Client: The target is the HTH-type transcriptional regulator MtrR from Clostridia.

Target sequence: MPKDKHASRARIVMAARKEFLEKGFEKASMRTIAQAAGMTSAGLYRHFADKEAMFSALVEPLMEELQEMCSAMEARNYGFLEKGTLDEMWDGEAELVYLLPLVYRYFEEFRLLLCCSSGTRYGNFIHDFVTLEQEKTMEFLAAARQKGWETKEIDPRELHLLLSAYTSAFFEIVIHKFTKEEAEHYLSTFRKFFYPGWRAIFKCTPGS

Starting minibinder: MKTPKEEIKEAAKKIKKILKKYPDLDLVGGINDEFTEEEKLAVKIYDKLRNKYGFYFYYRLKKLIKEED

Predicted structure:
């Protein structure tokens, strides 16, 4: 009997994960992946159109959950704005509550995105994430001003650079392979370093 | 000249229309020779913009596609 298509696909994905994590996308060998999956290179191509399609299959579950988490965080922030309690937004531990659980649920996939994705459509993940966060921040500040909150204007280029530094500093927990416990401690320090700066830059005080 | 947000909004409209006709279409899996021209179009639009805008595209497009009209 021919092997079940789902079982063959699972073996390919497992083999590809190992190869991409070890070599990075560009140096990963389709021949090595096929051999580890117990099939020919031609057999591999019957399941995946190309090497990037295999990489996409590995990271797309994370991309979907990351989108959902970012949407929930955004909705939470707008909830504070709607209640008129925007100052409480700073007291939440968003990185610990939302991001940290996701990072450790998808740790290998984050390593693929951050360390192994050169040569794929995902190779600029940090930059693309920061571009989105900058736009969301600018939209949020405009919404807050519409509601009567006083916010400070910031040069969009400077915001982008500071968000890049902030985002990169967060993802060091993945780059340096922190345990969850090490990451929790680091993120406590991280908040002490960054949040006073964010509060000073944005202000977000009730209007007169 | 269209902003990224405007470009994604237009793409979302086209893709949603096609997904109503082909609800099982996998936008991520690449073009299948057995796809209709409409299915190929949806996949091509998705791929083009994902390559151009990365996670920004993924976030904005996925939210728009899930919205009800």
């Amino acid at each position: 009997m021919p092997k079940d298509k789902h079982a063959s696909r699972a073996r390919i994905v497992m083999a590809a994960r190992k190869e991409f994590l070890e070599k990075g996308f560009e140096k990963a060998s389709m021949r090595t992946i096929a051999q580890a999956a117990g099939m020919t290179s031609a057999g591999l191509y019957r399941h995946f159109a190309d090497k990037e399609a295999m990489f996409s299959a590995l990271v797309e579950p994370l991309m979907e959950e990351l989108q959902e988490m970012c949407s929930a965080m955004e909705a939470r922030n707008y909830g504070f704005l709607e209640k008129g309690t925007l100052d409480e937004m700073w007291d939440g531990e968003a990185e610990l509550v939302y991001l940290l659980p996701l990072v450790y649920r998808y740790f290998e996939e984050f390593r693929l995105l951050l360390c192994c994705s050169s040569g794929t459509r995902y190779g600029n993940f940090i930059h693309d994430f920061v571009t989105l966060e900058q736009e969301k921040t600018m939209e949020f500040l405009a919404a807050a001003r519409q509601k009567g909150w006083e916010t400070k204007e910031i040069d969009p280029r400077e915001l982008h650079l500071l968000l890049s530094a902030y985002t990169s500093a967060f993802f060091e927990i993945v780059i340096h392979k922190f345990t969850k416990e090490e990451a929790e401690h680091y993120l406590s320090t991280f908040r002490k370093f960054f949040y006073p700066g964010w509060r000073a830059i944005f202000k977000c005080t009730p209007g007169s | 000249m269209k902003t990224p947000k405007e470009e994604i909004k237009e793409a979302a409209k086209k893709i949603k229309k096609i997904l109503k006709k082909y609800p099982d279409l996998d936008l991520v899996g690449g073009i299948n020779d057995e796809f209709t021209e409409e299915e190929k179009l949806a996949v091509k639009i998705y791929d083009k913009l994902r390559n151009k805008y990365g996670f920004y595209f993924y976030y904005r497009l996925k939210k728009l596609i899930k919205e009800e009209d």

Consultant: All structures and outcomes here are computed predictions, with no binding measured.

Client: Does the binder variant with Arg50Lys and Phe55Ile bind more tightly than our first reference, the starting design?

Consultant: No, binding is predicted to be weaker. Binder Arg50 forms a salt bridge with target Glu60, while binder Phe55 sits among the target's Met63, Leu66, Cys70, Phe125, Phe129 and Leu132. The variant cannot be placed reliably, and neither replacement can be blamed alone.

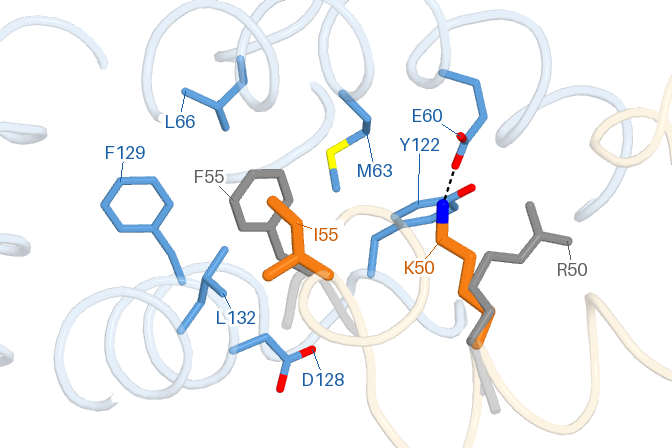
Phe55Ile and Arg50Lys, with old side chains gray, new ones orange and target residues, including Glu60, Met63 and Phe129, blue. These views use one predicted model apiece and draw its polar contacts as dashes; the discussion ignores those that don't recur across predictions.

Client: Does Arg50Tyr make it bind less or more avidly?

Consultant: Far more avidly, by prediction, so this becomes the reference. In the binder's second helix, arginine paired with target Glu60 but lay against the like charge of target Arg121. Tyrosine rests against target Arg121 and Tyr122. Relief from repulsion, together with aromatic packing, probably outweighs the lost salt bridge.

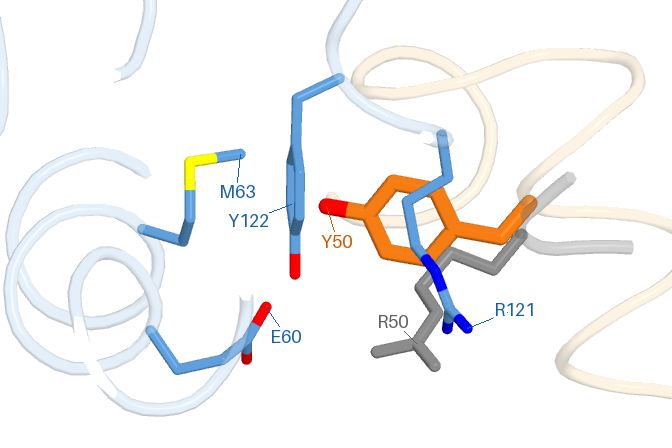
Arg50Tyr beside target Glu60, Met63, Arg121 and Tyr122.

Client: Is Tyr59Trp with Lys66Arg better, worse or the same as that reference?

Consultant: Far worse, as modelled. In the binder's third helix, tryptophan keeps much of Tyr59's packing but loses the contact with target Ser71 and the hydrogen bond to target Glu74. Binder Arg66 adds a salt bridge to target Glu68. The missing tyrosine hydroxyl may matter, though the pair leaves that unsettled.

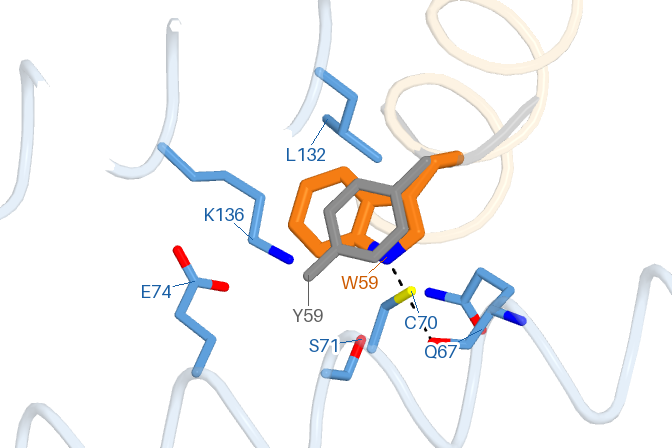
Tyr59Trp among target Gln67, Cys70, Ser71, Glu74, Leu132 and Lys136.

Client: If we introduce Tyr46Asp and Phe55Ser, should the binder improve?

Consultant: No, expect a steep decline. Binder Tyr46 only grazes target Glu60 and Arg121, whereas binder Phe55 fills a hydrophobic patch that a small, polar serine would probably cover poorly. No dependable bound arrangement emerges, and either replacement could contribute.

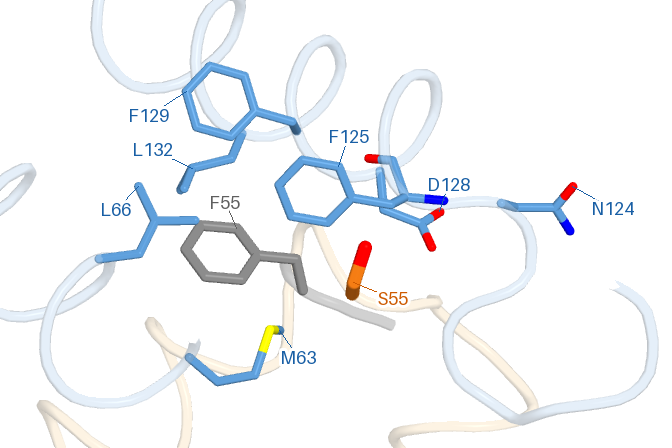
Phe55Ser overlaid on the reference pose, near target Met63, Leu66, Phe125 and Phe129.

Client: Is Phe55Met with Lys62Glu favourable or unfavourable for binding?

Consultant: Strongly unfavourable in the prediction. The binder gives up its ring in the hydrophobic patch, and a lysine lying against target Gln67 becomes an acid near an already acidic helix. Both could hurt, but the variant's placement is too uncertain to tell.

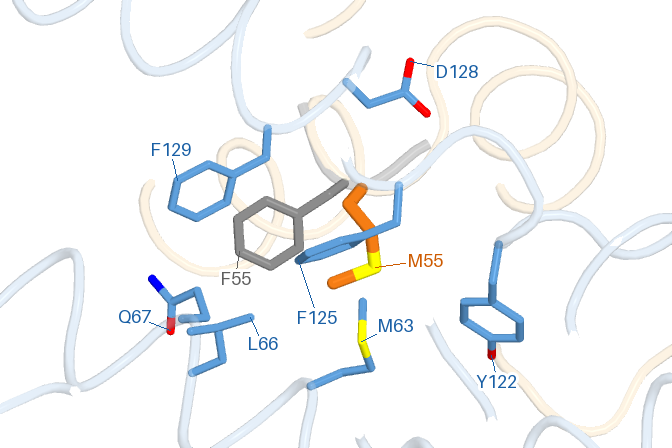
Phe55Met overlaid on the reference pose, near target Met63, Leu66, Phe125 and Phe129.

Client: Does the Arg60His variant bind more tightly than the reference?

Consultant: No, predicted binding is essentially unchanged. Binder Arg60 forms salt bridges with target Glu135 and Glu139. Histidine instead touches target Leu132 and hydrogen-bonds to Glu135, which also gains a salt bridge from binder Lys5. These exchanges may balance out, and the reference keeps arginine.

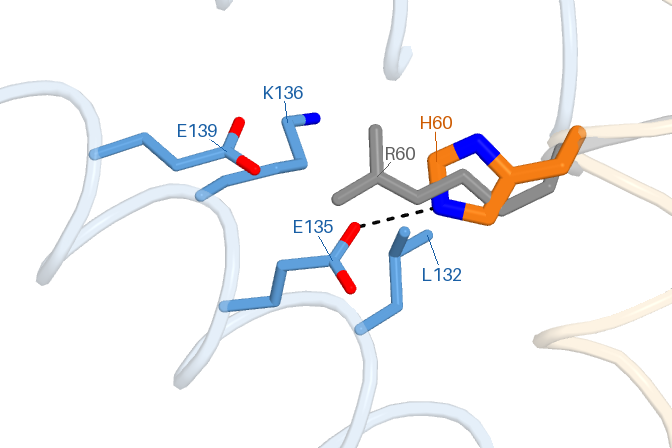
Arg60His beside target Leu132, Glu135, Lys136 and Glu139.

Client: Would Tyr50Glu bind less or more avidly?

Consultant: Much less avidly, according to the model, which finds no trustworthy placement. The ring that lay against target Arg121 and Tyr122 is gone, and an acid here could be repelled by target Glu60. With both charges nearby, this spot seems to suit a neutral aromatic.

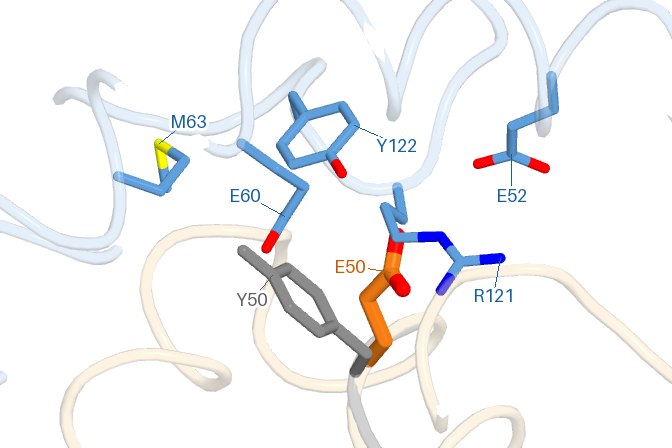
Tyr50Glu overlaid on the reference pose, near target Glu60, Arg121 and Tyr122.

Client: How does Arg60Lys with Lys63Phe compare with the reference?

Consultant: It is predicted to be worse. Binder Lys60 keeps the salt bridge to target Glu135 but not to Glu139. Binder Phe63 makes no lasting contact, where lysine paired with target Glu74. Reduced charge pairing with this acidic surface is a plausible cause.

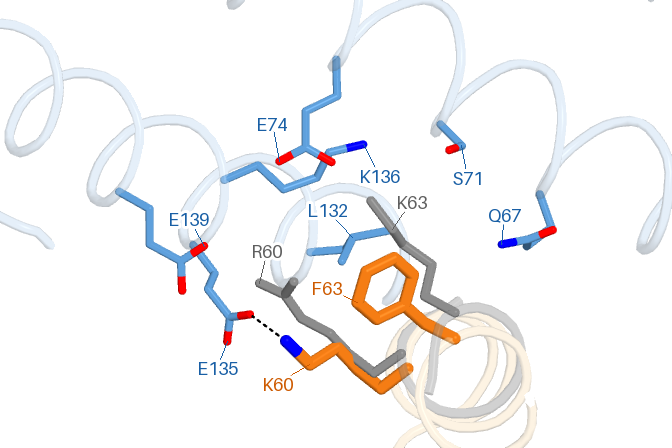
Arg60Lys and Lys63Phe, with target residues including Glu74, Glu135 and Glu139.

Client: Should we expect an improvement from Lys5Tyr with Tyr59Asp?

Consultant: No, expect a large decline. Lys5, in the binder's first helix, pairs with target Glu139, and binder Tyr59 spans target Gln67, Cys70, Ser71, Leu132 and Lys136. The variant has no reliable pose, but it removes that positive charge and swaps the broad ring for a short acid that target Glu74 might repel.

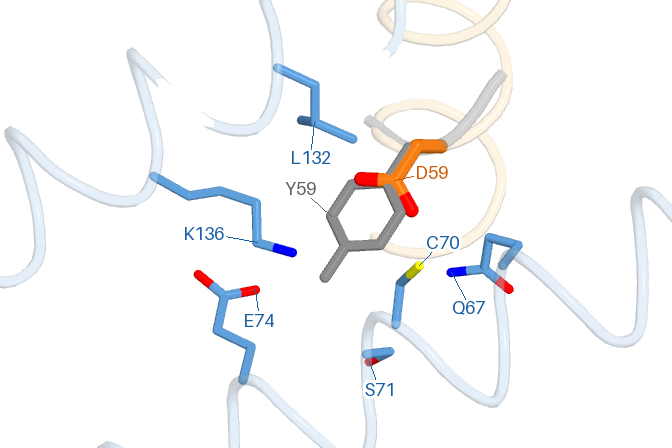
Tyr59Asp overlaid on the reference pose, near target Cys70, Glu74, Leu132 and Lys136.

Client: Is Tyr56Leu favourable or unfavourable?

Consultant: Neither; it looks neutral in the model and is not kept. Binder Tyr56 lies against target Thr131, Leu132 and Glu135, hydrogen-bonding to the last. Leucine still meets Leu132 and Glu135, suggesting that the ring and its hydrogen bond are dispensable.

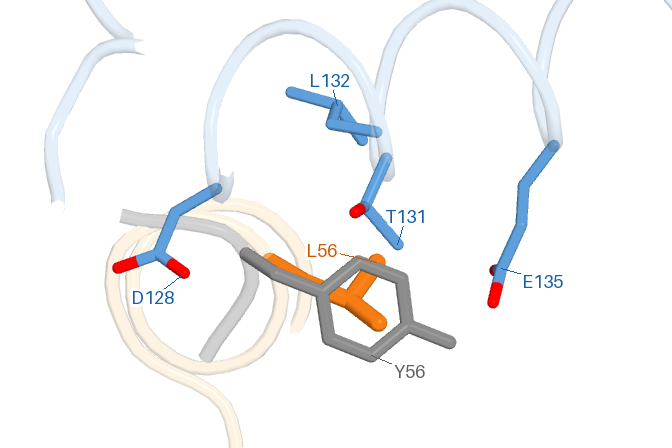
Tyr56Leu beside target Asp128, Thr131, Leu132 and Glu135.

Client: Does Tyr50Arg with Arg60Gln tighten binding?

Consultant: No, computed binding is far weaker, with no convincing placement. Arginine brings positive charge back near target Arg121, while glutamine cannot form salt bridges with target Glu135 and Glu139. The starting binder does dock with Arg50, so the glutamine probably adds to the damage.

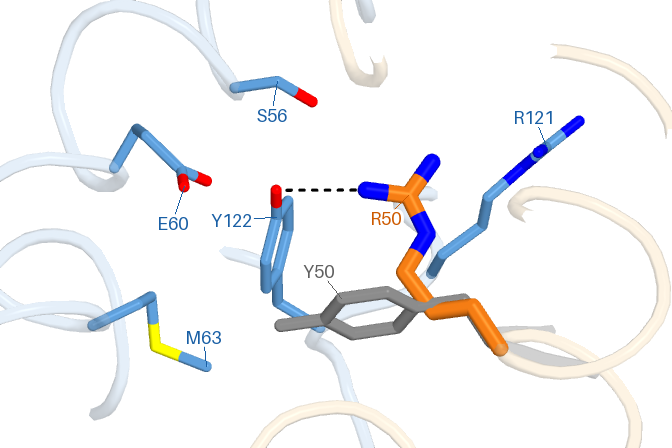
Tyr50Arg near target Ser56, Glu60, Met63, Arg121 and Tyr122.

Client: Does the Tyr58Ala variant bind less or more avidly?

Consultant: About equally, by prediction, so the reference stands. Binder Tyr58 lies along target Met63, Glu64 and Gln67, while alanine just brushes Gln67. Binder Phe55 picks up contacts with target Gln67 and Cys70, which may compensate.

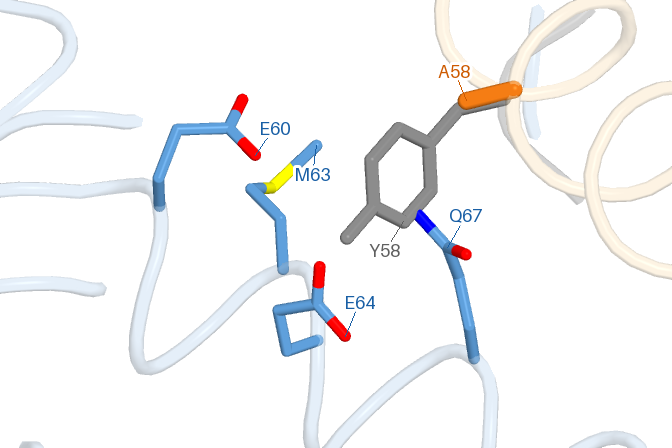
Tyr58Ala beside target Glu60, Met63, Glu64 and Gln67.

Client: Is Gly29Phe better, worse or the same?

Consultant: About the same, as modelled, and it is not carried forward. This binder loop glycine hardly reaches target Ala49 and Ala53, whereas phenylalanine settles against target Ala53, Ser56 and Ala57. The contacts don't explain why the added packing brings no gain.

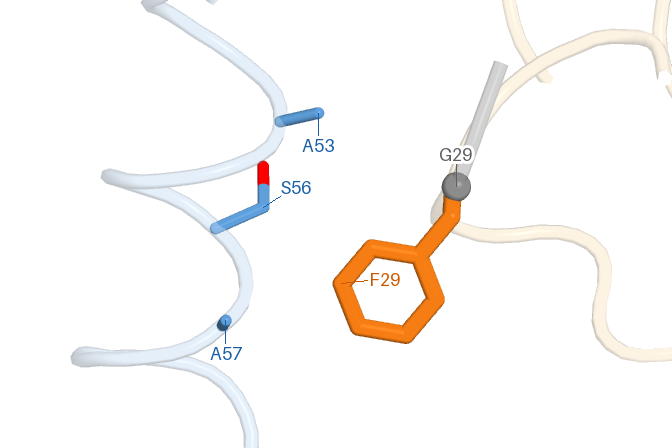
Gly29Phe beside target Ala53, Ser56 and Ala57.

Client: If we introduce Tyr46Glu, should the binder improve?

Consultant: No, expect a decline. The tyrosine only skims target Glu60 and Arg121, and glutamate gains a salt bridge to Arg121. The contacts alone don't account for the loss, though placing an acid near target Glu60 may cost more than the bridge returns.

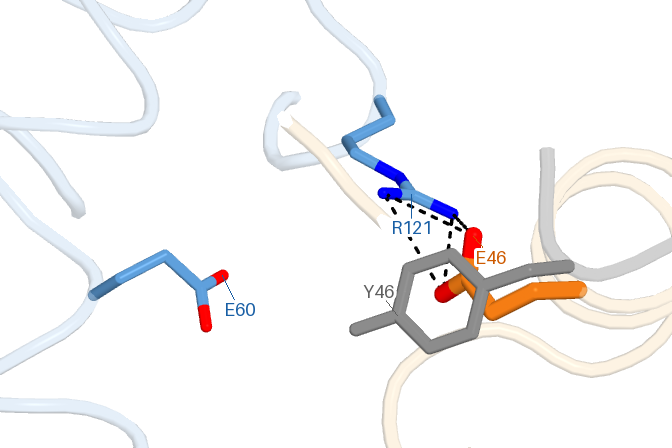
Tyr46Glu with target Glu60 and Arg121.

Client: Is Asn51Arg with Leu61Phe favourable or unfavourable?

Consultant: Favourable in the prediction, and both replacements join the reference. Binder Asn51 scarcely meets target Arg121; arginine lies against it, despite the like charge, and forms a salt bridge with target Glu52. Binder position 61 has no steady target contact before or after. The new bridge is a plausible reason, but neither replacement is seen alone.

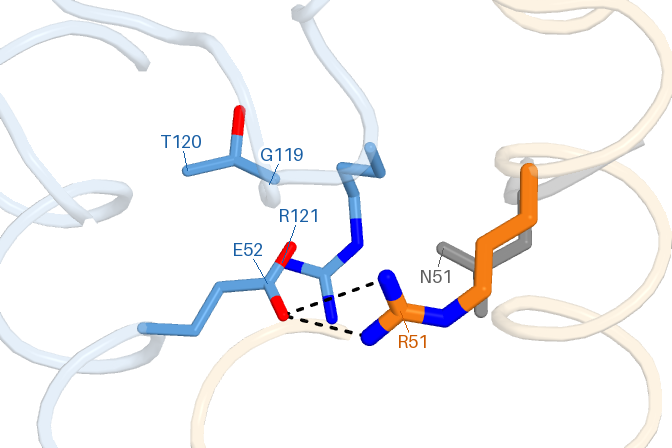
Asn51Arg near target Glu52, Gly119, Thr120 and Arg121.

Client: Does Asp47Leu with Tyr53Phe bind more tightly than this new reference?

Consultant: No, modelled binding is essentially unchanged, and neither is kept. Binder position 47 trades a salt bridge with target Arg121 for packing against it, perhaps an even exchange. Either ring at binder position 53 only grazes target Asp128.

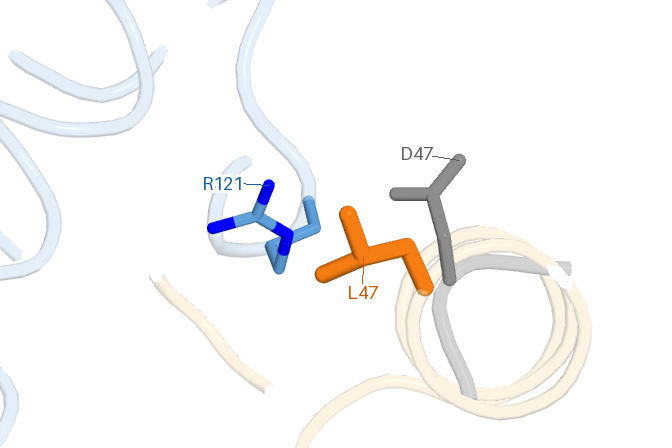
Asp47Leu beside target Arg121.

Client: With Gly29Asn and Phe55Met, is binding less or more avid?

Consultant: Less avid, the model predicts. Binder Asn29 gains hydrogen bonds to the backbone of target His47 and Ala49. Binder Met55 keeps target Leu66, Phe125 and Phe129 and adds Asp128, but loses Met63 and Leu132. Poorer coverage of the hydrophobic patch may outweigh the new loop contacts.

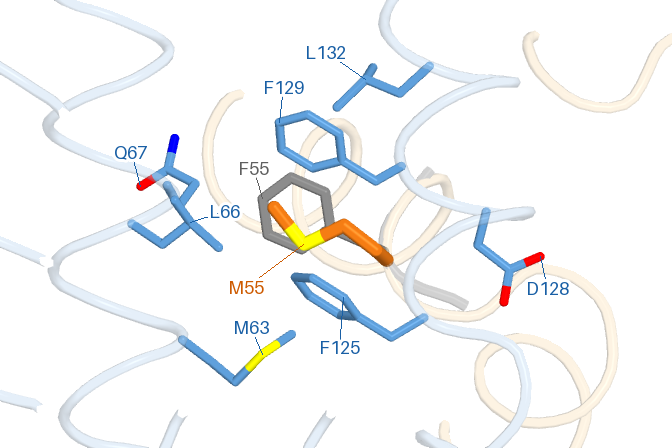
Phe55Met among target residues including Met63, Leu66, Phe125, Phe129 and Leu132.

Client: Is Tyr56Lys better, worse or the same as the reference?

Consultant: Predicted to be the same, so tyrosine stays. Lysine preserves the packing against target Thr131 and Leu132 and exchanges the hydrogen bond to target Glu135 for a salt bridge. Its long chain and charged tip apparently stand in for the ring and hydroxyl.

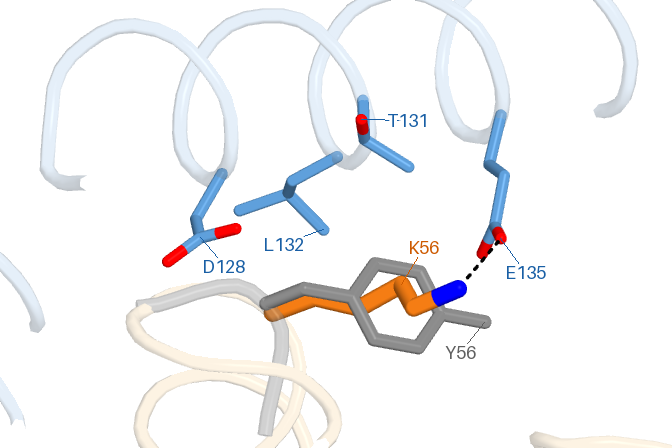
Tyr56Lys beside target Asp128, Thr131, Leu132 and Glu135.

Client: Which design comes out best overall?

Consultant: The one carrying Arg50Tyr, Asn51Arg and Leu61Phe. It is predicted to bind far better than the start, and its interface is modelled with confidence.

Its sequence is: MKTPKEEIKEAAKKIKKILKKYPDLDLVGGINDEFTEEEKLAVKIYDKLYRKYGFYFYYRFKKLIKEED

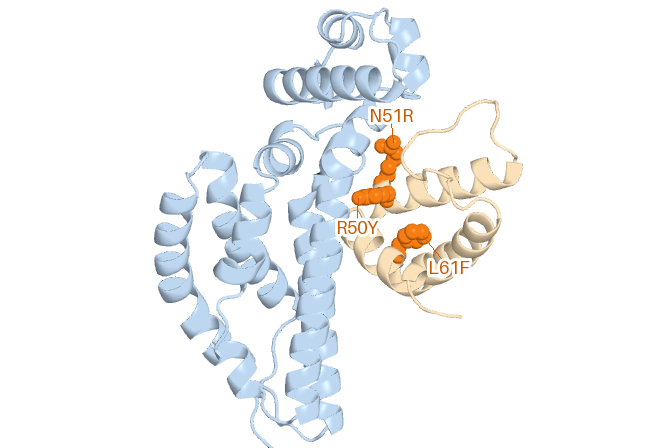
The whole final complex, with the target pale blue, the binder pale orange and side chains that differ from the start as orange spheres.

Client: What does this target want from a binder?

Consultant: The predictions favor aromatic anchors on the binder: Tyr50 against target Arg121 and Tyr122, Phe55 in the hydrophobic patch around target Leu66 and Phe129, and Tyr59 reaching target Glu74. The evidence is cleanest for position 50. Every variant altering 55 or 59 fares worse, but each carries another replacement too.

Around those anchors, they favor positive binder side chains facing target acids: Lys5 with Glu139, Arg60 with Glu135 and Glu139, Lys63 with Glu74, and Arg51 with Glu52, whose benefit is seen only alongside binder Phe61. There is latitude at binder positions 29, 47, 53, 56 and 58, and histidine serves at 60.

They argue against a charge of either sign at binder position 50, an acid at 46, and probably any loss of the ring at 55 or the tyrosine at 59. An added contact, even a salt bridge, does not by itself mean stronger predicted binding.